# Reading a nanobody interface with a DUF1330 protein

The target is a DUF1330 domain-containing protein from Alphaproteobacteria.

Target sequence: MPAYMVILAEINDPAAFRCYALKAAKLITEFGGEYIVRGIGESECLEGDWPDTTRLVISKWPSMATARAFWHSEAYAEIKKLRQGNATVRVRLIEGIEDL

Starting nanobody, numbered sequentially rather than by an antibody scheme: EVQLVESGGGVVQPGGSLRLSCAASGFTLSSYYMYWYRQAAGIERELIATISKSGTIRYVDSVKGRFTISRDNSENTMYLQMNSLRAEDTGLYYCAREVEEEPYKMYWGQGTLVTVSS

Predicted complex (target, then binder):
Amino acid sequence: MPAYMVILAEINDPAAFRCYALKAAKLITEFGGEYIVRGIGESECLEGDWPDTTRLVISKWPSMATARAFWHSEAYAEIKKLRQGNATVRVRLIEGIEDL
Amino acid sequence: EVQLVESGGGVVQPGGSLRLSCAASGFTLSSYYMYWYRQAAGIERELIATISKSGTIRYVDSVKGRFTISRDNSENTMYLQMNSLRAEDTGLYYCAREVEEEPYKMYWGQGTLVTVSS
């Protein structure tokens, strides 16, 4: 069963955030994750209140267990410090369904 | 080709005002988050103001109440009105847009110099 890590981010200073983002992207790939929505490009709020200041990022993982291993790793705990003060994030990990 | 050209910098006395312009070409300015940064000598660039696609504006505390960001979509131009200028506002001012294929990498203009001195 694939897993999806869904991130809602308010990024204060994207230039300052880049150091974290590059290291996080590398580590995600090493743990077997893949970004499928990167929070840039065209988007449209079709209904409800979803401010355009909130960036949506989605990564796909082979399993819930693989995504948890990344999130709780010592390597990620160190990298996560680099975004302190530069962004406000909400992160949810959710199990997907298999395609036929 | 994405290009950003800042203008309107100059020398001004403390308490004075300047209006900076950021002319954009190669993209529609209102389709992207746009940023103003500044850089004093020997210091990293610092974010000072943002405007979102929908026009939501944010300022850092050091410029709140003194600086006003705006845009004119018909001219594809962003502005920074700077009032009550102080010596610590001296620096090179850049507008910026994020690179679409590489998150958090920025297109920068060449910058426009603001000098606040007696």

Every structure and binding change described here is a computational prediction, not an experimental observation.

## The binding loops and the target's charged residues

Should Tyr35His + Lys53Gln + Pro103Glu be made, recognition of the target is predicted to deteriorate sharply. In the starting binder, our first incumbent, Tyr35 rests on target Pro14, the Lys53 backbone hydrogen-bonds to target Asp52, and Pro103 meets target Arg18, Arg38 and Ile40. The candidate cannot be placed reliably, so we can neither inspect its contacts nor blame one change.

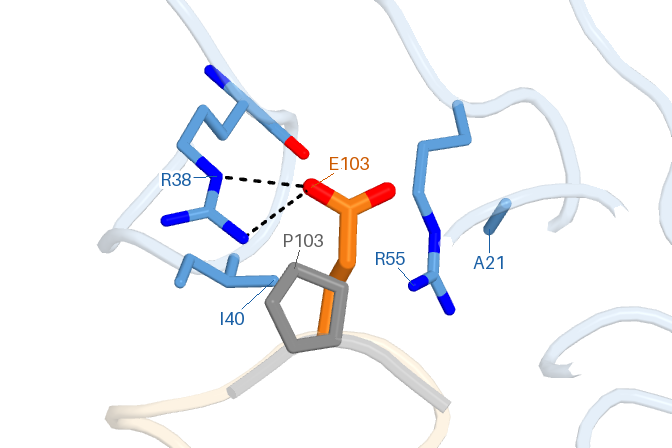
Pro103Glu, with the old side chain gray, the new one orange, and target Ala21, Arg38, Ile40 and Arg55 blue. The close-ups each come from a single predicted structure, whose polar contacts are dashed; the text follows the consensus of the predictions, so the two can differ.

Our model suggests that Ser54Arg leaves recognition about the same. This CDR2 position keeps its backbone hydrogen bond to target Asp52 but trades the serine's side-chain bond for packing. Binder Thr56 gains a bond to that aspartate while binder Lys53 loses one, so the effects may cancel. Serine stays.

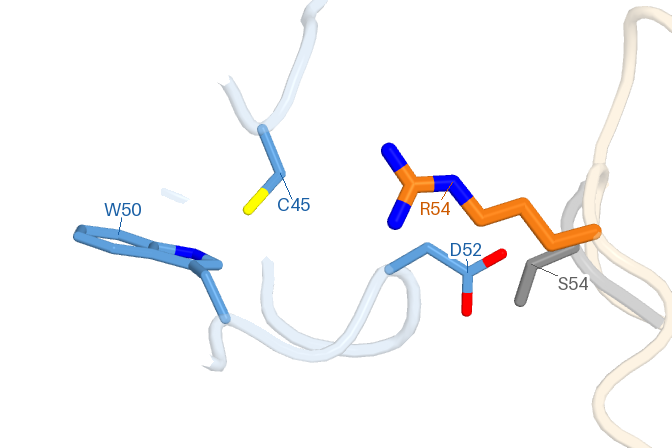
Ser54Arg beside target Cys45, Trp50 and Asp52.

For Arg58Tyr, the prediction is a regression from the incumbent. Binder Arg58 forms a salt bridge with target Glu10 and leans on target Thr53. Tyrosine cannot supply the positive charge, a plausible cause, although the candidate's placement is too uncertain to check this.

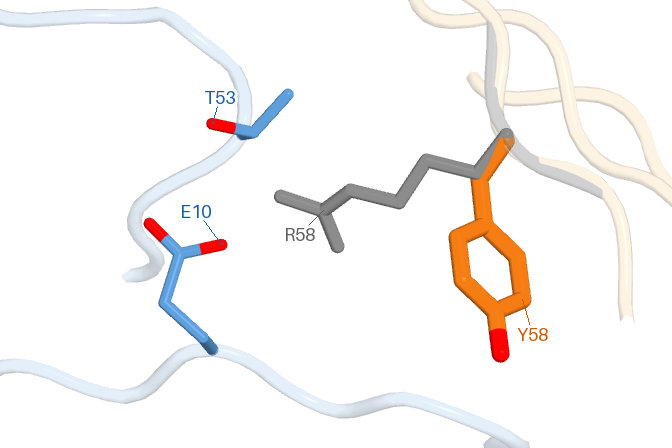
Arg58Tyr laid onto the earlier design's pose, with target Glu10 and Thr53.

Should Ser52Phe be made, recognition is expected to improve. This CDR2 residue gives up a hydrogen bond to target Asp52 and instead lies against target Asp52 and Thr53, taking over packing from binder Tyr33. Even polar residues offer carbon surfaces, and covering them with a ring may be worth more than the serine's bond. This candidate becomes the incumbent.

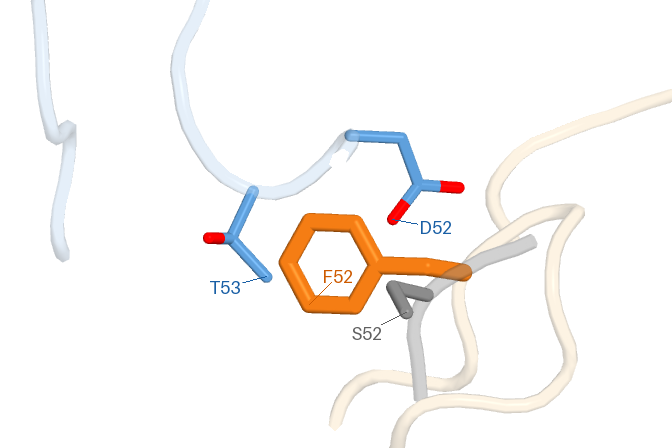
Ser52Phe with target Asp52 and Thr53.

## CDR3, CDR1 and their neighbors

Our model suggests that Glu100Val has little effect on recognition. In CDR3, glutamate only grazes target Ile40, whereas valine settles against it. However, binder Pro103 loses its backbone bond to target Arg18, perhaps offsetting the hydrophobic gain. The change is not kept.

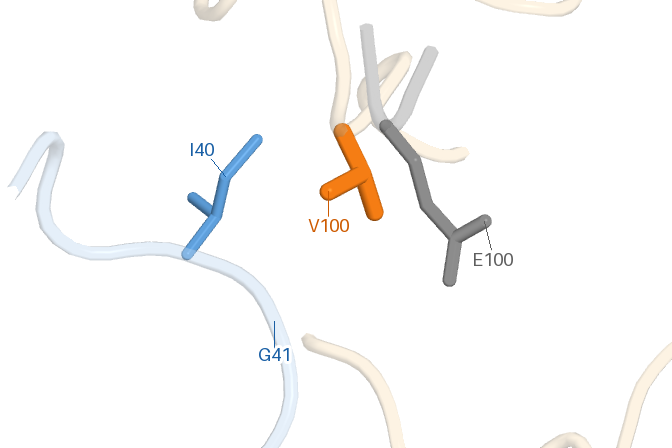
Glu100Val near target Ile40 and Gly41.

Tyr35Gln + Ser54Asn + Val99Tyr comes out as a large predicted regression. Binder Gln35 still touches target Pro14 and adds a bond to the backbone of target Asn12. Binder Asn54 loses the side-chain bond to target Asp52, and position 99 remains marginal. Binder Tyr33 exchanges its bond to target Asp52 for one to target Arg55, and binder Pro103 lets go of target Arg18. These mixed shifts do not explain so large a drop.

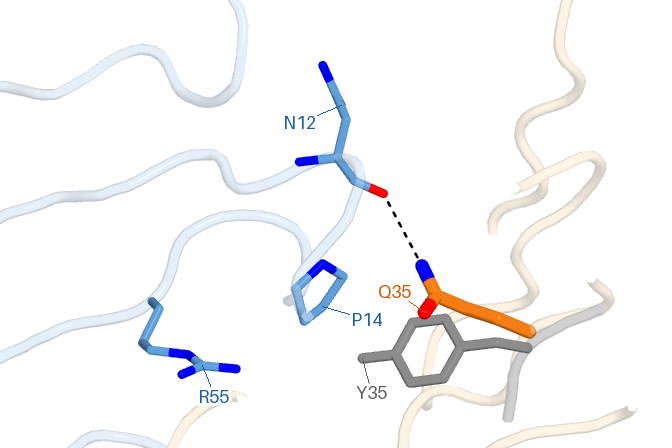
Tyr35Gln with target Asn12, Pro14 and Arg55.

With Tyr33Trp, recognition is expected to continue essentially unaltered. The CDR1 tyrosine bonds to the backbone of target Asp52, while tryptophan instead rests against target Thr53 and Arg55. The broader ring apparently makes up for the missing hydroxyl, and the incumbent stands.

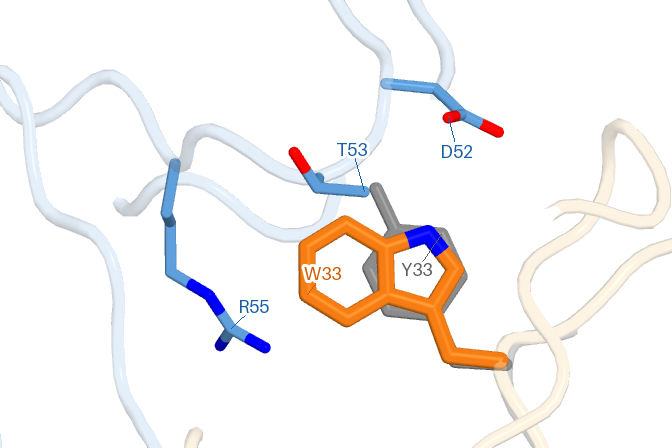
Tyr33Trp beside target Asp52, Thr53 and Arg55.

Our model suggests that Arg58Tyr + Glu98Asp + Pro103Trp greatly hinders recognition. Binder position 58 loses its salt bridge to target Glu10 and its bond to the backbone of target Ile11. Binder Asp98 preserves the salt bridge to target Arg55, and binder Trp103 leaves target Ile40 while reaching target Ala21, Leu22 and Tyr35. Arg58Tyr, unfavorable alone, probably contributes, but the others' shares are unknown.

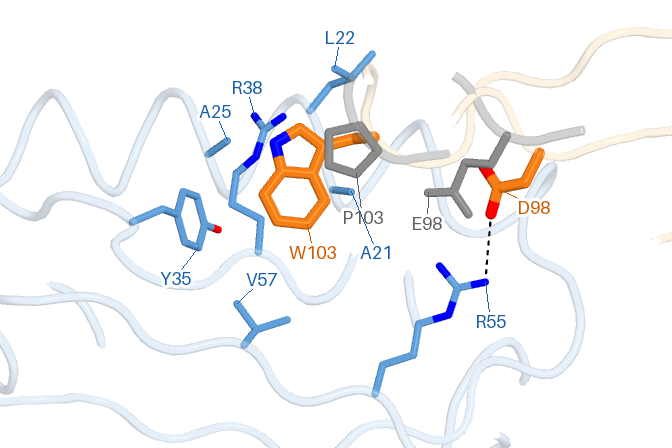
Pro103Trp + Glu98Asp among target Ala21, Leu22, Tyr35, Arg38 and Arg55.

For Lys53Arg, the prediction is no real change from the incumbent. Where lysine only brushes the target, arginine bonds to the backbone of target Gly39 and Gly41 and forms a salt bridge with target Asp52. Yet binder Ser54 and Pro103 lose hydrogen bonds, which may cancel the benefit. Always look beyond the changed residue. Lysine stays.

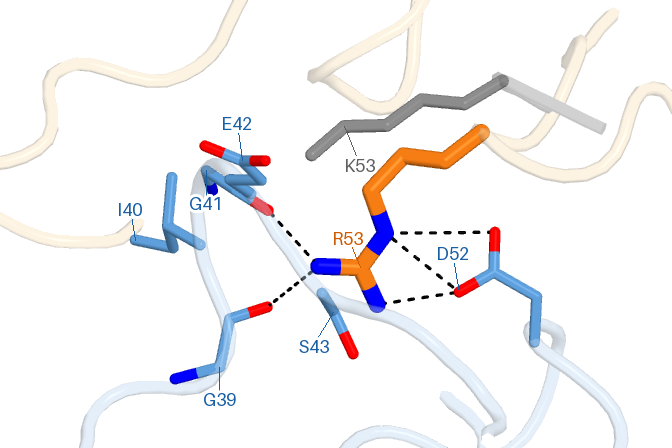
Lys53Arg with target Gly39 through Ser43 and Asp52.

Should Lys105Gln be made, predicted recognition holds roughly steady. Glutamine keeps this CDR3 position against target Arg18 and adds a hydrogen bond, but binder Glu102 loses its salt bridge to the same arginine. One polar partner seems to replace another, and the change is dropped.

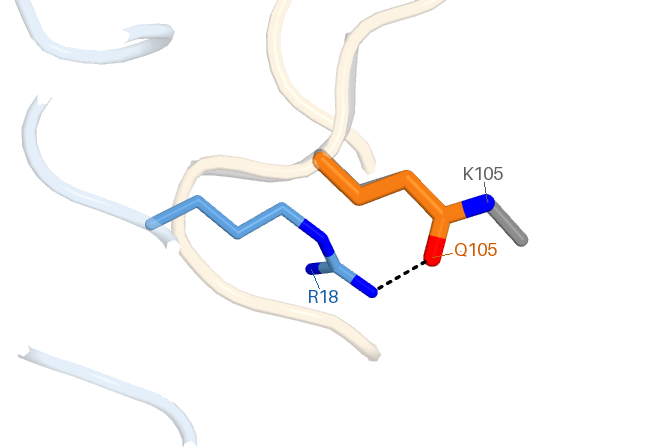
Lys105Gln next to target Arg18.

## Along target Trp50 to Arg55

Our model suggests that Ser54Arg, now made alongside Phe52, enhances recognition. Arginine again replaces the side-chain bond to target Asp52 with packing, but this time it also bonds to the backbone of target Trp50. Binder Tyr32 comes against target Ile40 and Gly41 as well. Since this change is neutral with binder Ser52, the phenylalanine may position the loop to make it useful. The incumbent now carries Ser52Phe + Ser54Arg.

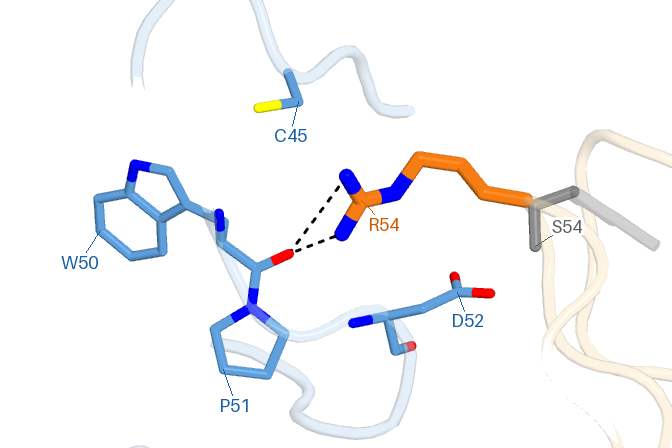
Ser54Arg with target Cys45, Trp50, Pro51 and Asp52.

Tyr33Arg + Ile57Thr + Glu100Val is a predicted improvement on the incumbent, and all three are carried forward. Binder position 33 shifts its hydrogen bonding from the backbone of target Asp52 to that of target Thr53 and Thr54, despite the nearby positive charge of target Arg55. Binder residue 57 makes no lasting contact either way, and Val100 touches target Ile40 and Gly41 just as glutamate does. Arginine suits backbone carbonyls, but its contribution is not isolated here.

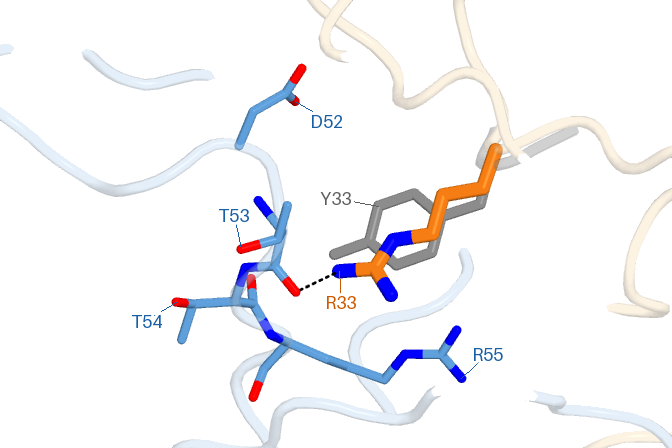
Tyr33Arg beside target Asp52, Thr53, Thr54 and Arg55.

Should Phe52Ser be made, recognition is expected to deteriorate greatly. Serine recovers its bond to target Asp52, but the ring's packing disappears, and binder Arg33 leaves target Thr53 and Thr54 for the backbone of target Ile11. This reversion suggests that Phe52 both covers the target and organizes a neighboring side chain.

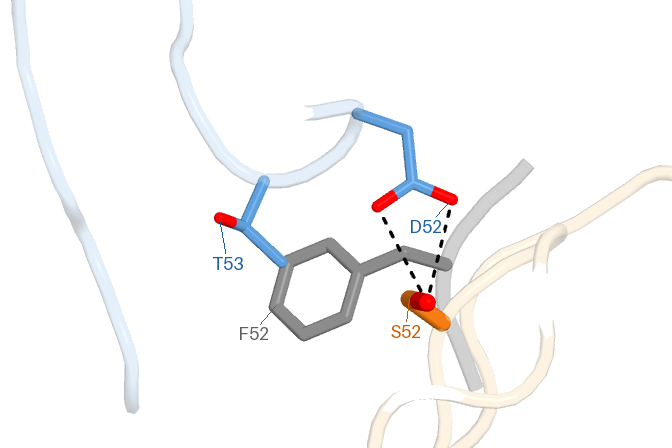
Phe52Ser with target Asp52 and Thr53.

Our model suggests that Glu98Leu hardly affects recognition. This CDR3 position loses its salt bridge to target Arg55, stays on target Pro14 and gains target Ile40, while binder Arg58 regains its salt bridge to target Glu10. These gains may compensate for the lost charge pair. Glutamate is retained.

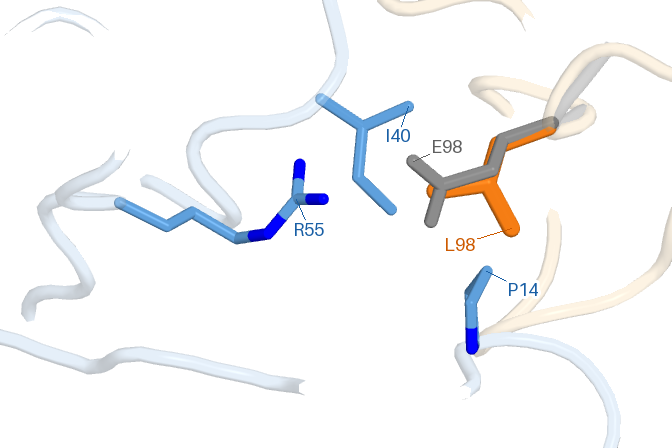
Glu98Leu among target Pro14, Ile40 and Arg55.

For Thr56Val, the computed result is a regression. In CDR2, Thr56 sits against target Asp52 and hydrogen-bonds to it through backbone and side chain. Valine has nearly the same shape but no hydroxyl, and it merely skims target Thr53. Binder Gly55 also loses its bond to the aspartate, suggesting that the hydroxyl helps seat this turn.

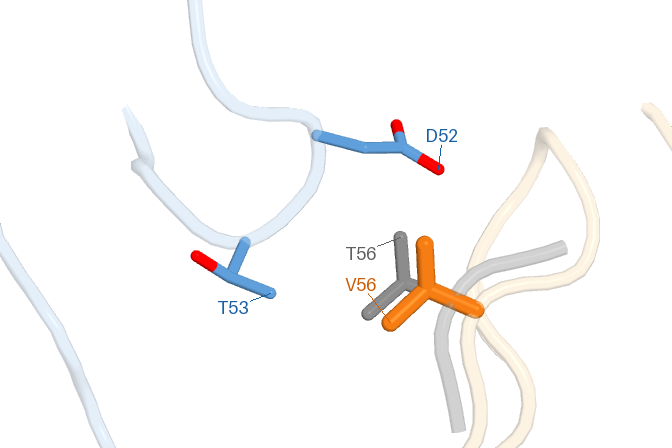
Thr56Val near target Asp52 and Thr53.

With Arg33Tyr + Phe52Val + Pro103Leu, predicted recognition falls steeply. Binder Tyr33 returns to the backbone of target Asp52, Val52 fails to reach target Thr53, and Leu103 moves from target Arg38 to Ala21. The backbones of binder Lys53, Gly55 and Thr56 all release target Asp52. That loosening of CDR2 could explain the loss, though no single change can be held responsible.

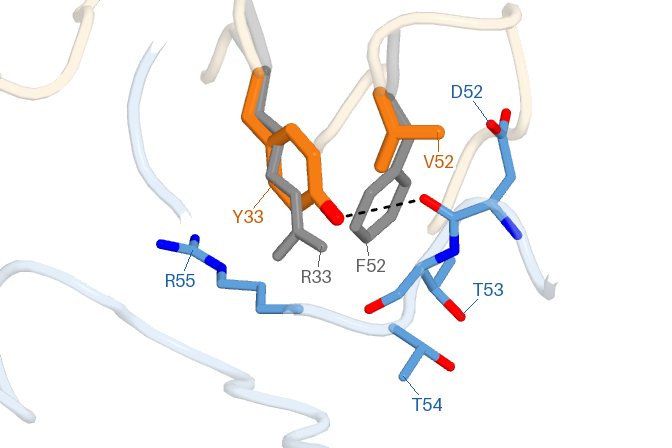
Arg33Tyr + Phe52Val with target Asp52, Thr53, Thr54 and Arg55.

Our model suggests that Thr56His hinders recognition. Histidine lies against target Thr53 but gives up threonine's hold on target Asp52. Polarity alone seems insufficient, perhaps because the ring cannot put a donor where the short hydroxyl sits.

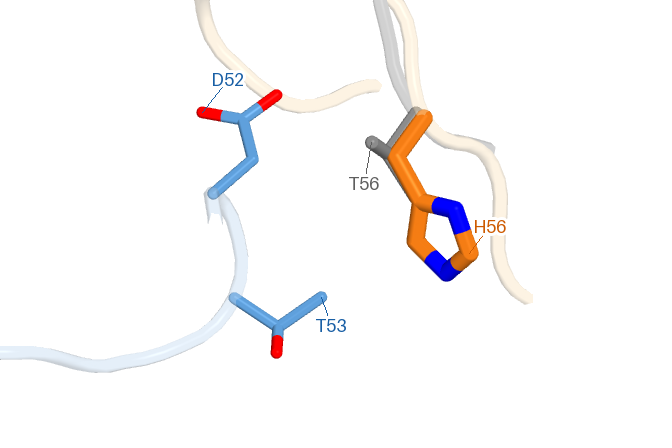
Thr56His beside target Asp52 and Thr53.

Thr56Leu registers as a predicted step back from the incumbent. Like valine, leucine scarcely meets target Thr53, and the bonds from binder positions 55 and 56 to target Asp52 vanish. Extra hydrophobic bulk apparently cannot replace threonine's hydrogen bonding.

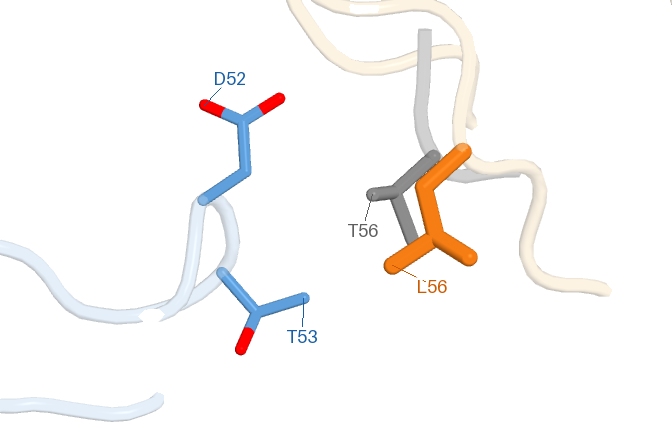
Thr56Leu with target Asp52 and Thr53.

## CDR3 against the target helix

Should Tyr104Val be made, recognition is predicted to deteriorate. The binder's tyrosine spans target Ile11 and the helix residues Pro14, Phe17, Arg18 and Ala21. Valine reaches only target Arg18, Ala21 and Leu22, and although its backbone bonds to that arginine, binder Pro103 and Lys105 lose contacts there. The smaller side chain probably leaves this largely hydrophobic patch underfilled.

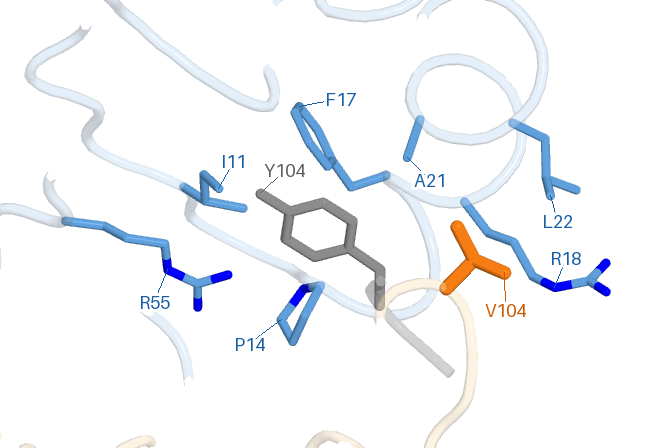
Tyr104Val among target Ile11, Pro14, Phe17, Arg18, Ala21 and Leu22.

## The interface as a whole

The best design carries Tyr33Arg + Ser52Phe + Ser54Arg + Ile57Thr + Glu100Val. It is predicted to recognize the target far better than the starting nanobody, and its interface is modelled with confidence.

Final sequence: EVQLVESGGGVVQPGGSLRLSCAASGFTLSSYRMYWYRQAAGIERELIATIFKRGTTRYVDSVKGRFTISRDNSENTMYLQMNSLRAEDTGLYYCAREVVEEPYKMYWGQGTLVTVSS

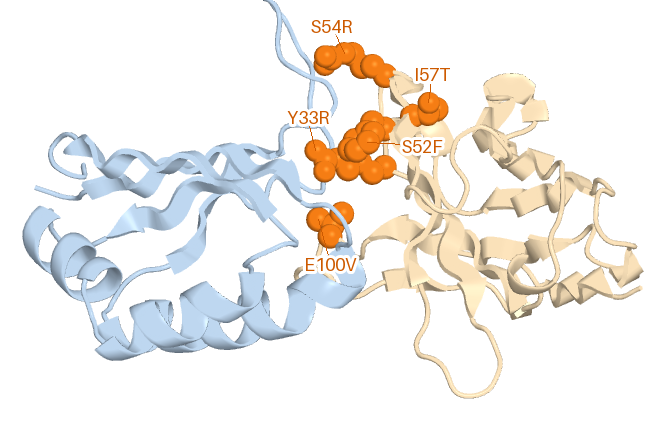
The final complex, with the target pale blue, the binder pale orange and side chains that differ from the start as orange spheres.

The predictions favor a CDR2 that wraps target Asp52 in backbone hydrogen bonds from binder residues 53 to 56. They prefer phenylalanine at 52 for packing, threonine at 56 for its hydroxyl and, with Phe52 present, arginine at 54 to reach the target backbone. Binder Arg58 is preferred over tyrosine, while Arg33, Thr57 and Val100 are supported only as a group.

At the target helix, they favor a large aromatic side chain at binder position 104. Binder Tyr37, Leu47, Met106 and Trp108 also meet the stretch from target Asp13 to Ala15, but remain untested. Binder positions 53, 98, 100 and 105 tolerate the single changes tried, without predicted gain.

The predictions argue against shrinking binder residues 52 or 104, or replacing Thr56 with a nonpolar or bulky residue. Changes to binder Tyr35 and Pro103 deserve caution too: they appear only in combinations that fare far worse, so their individual costs are unknown.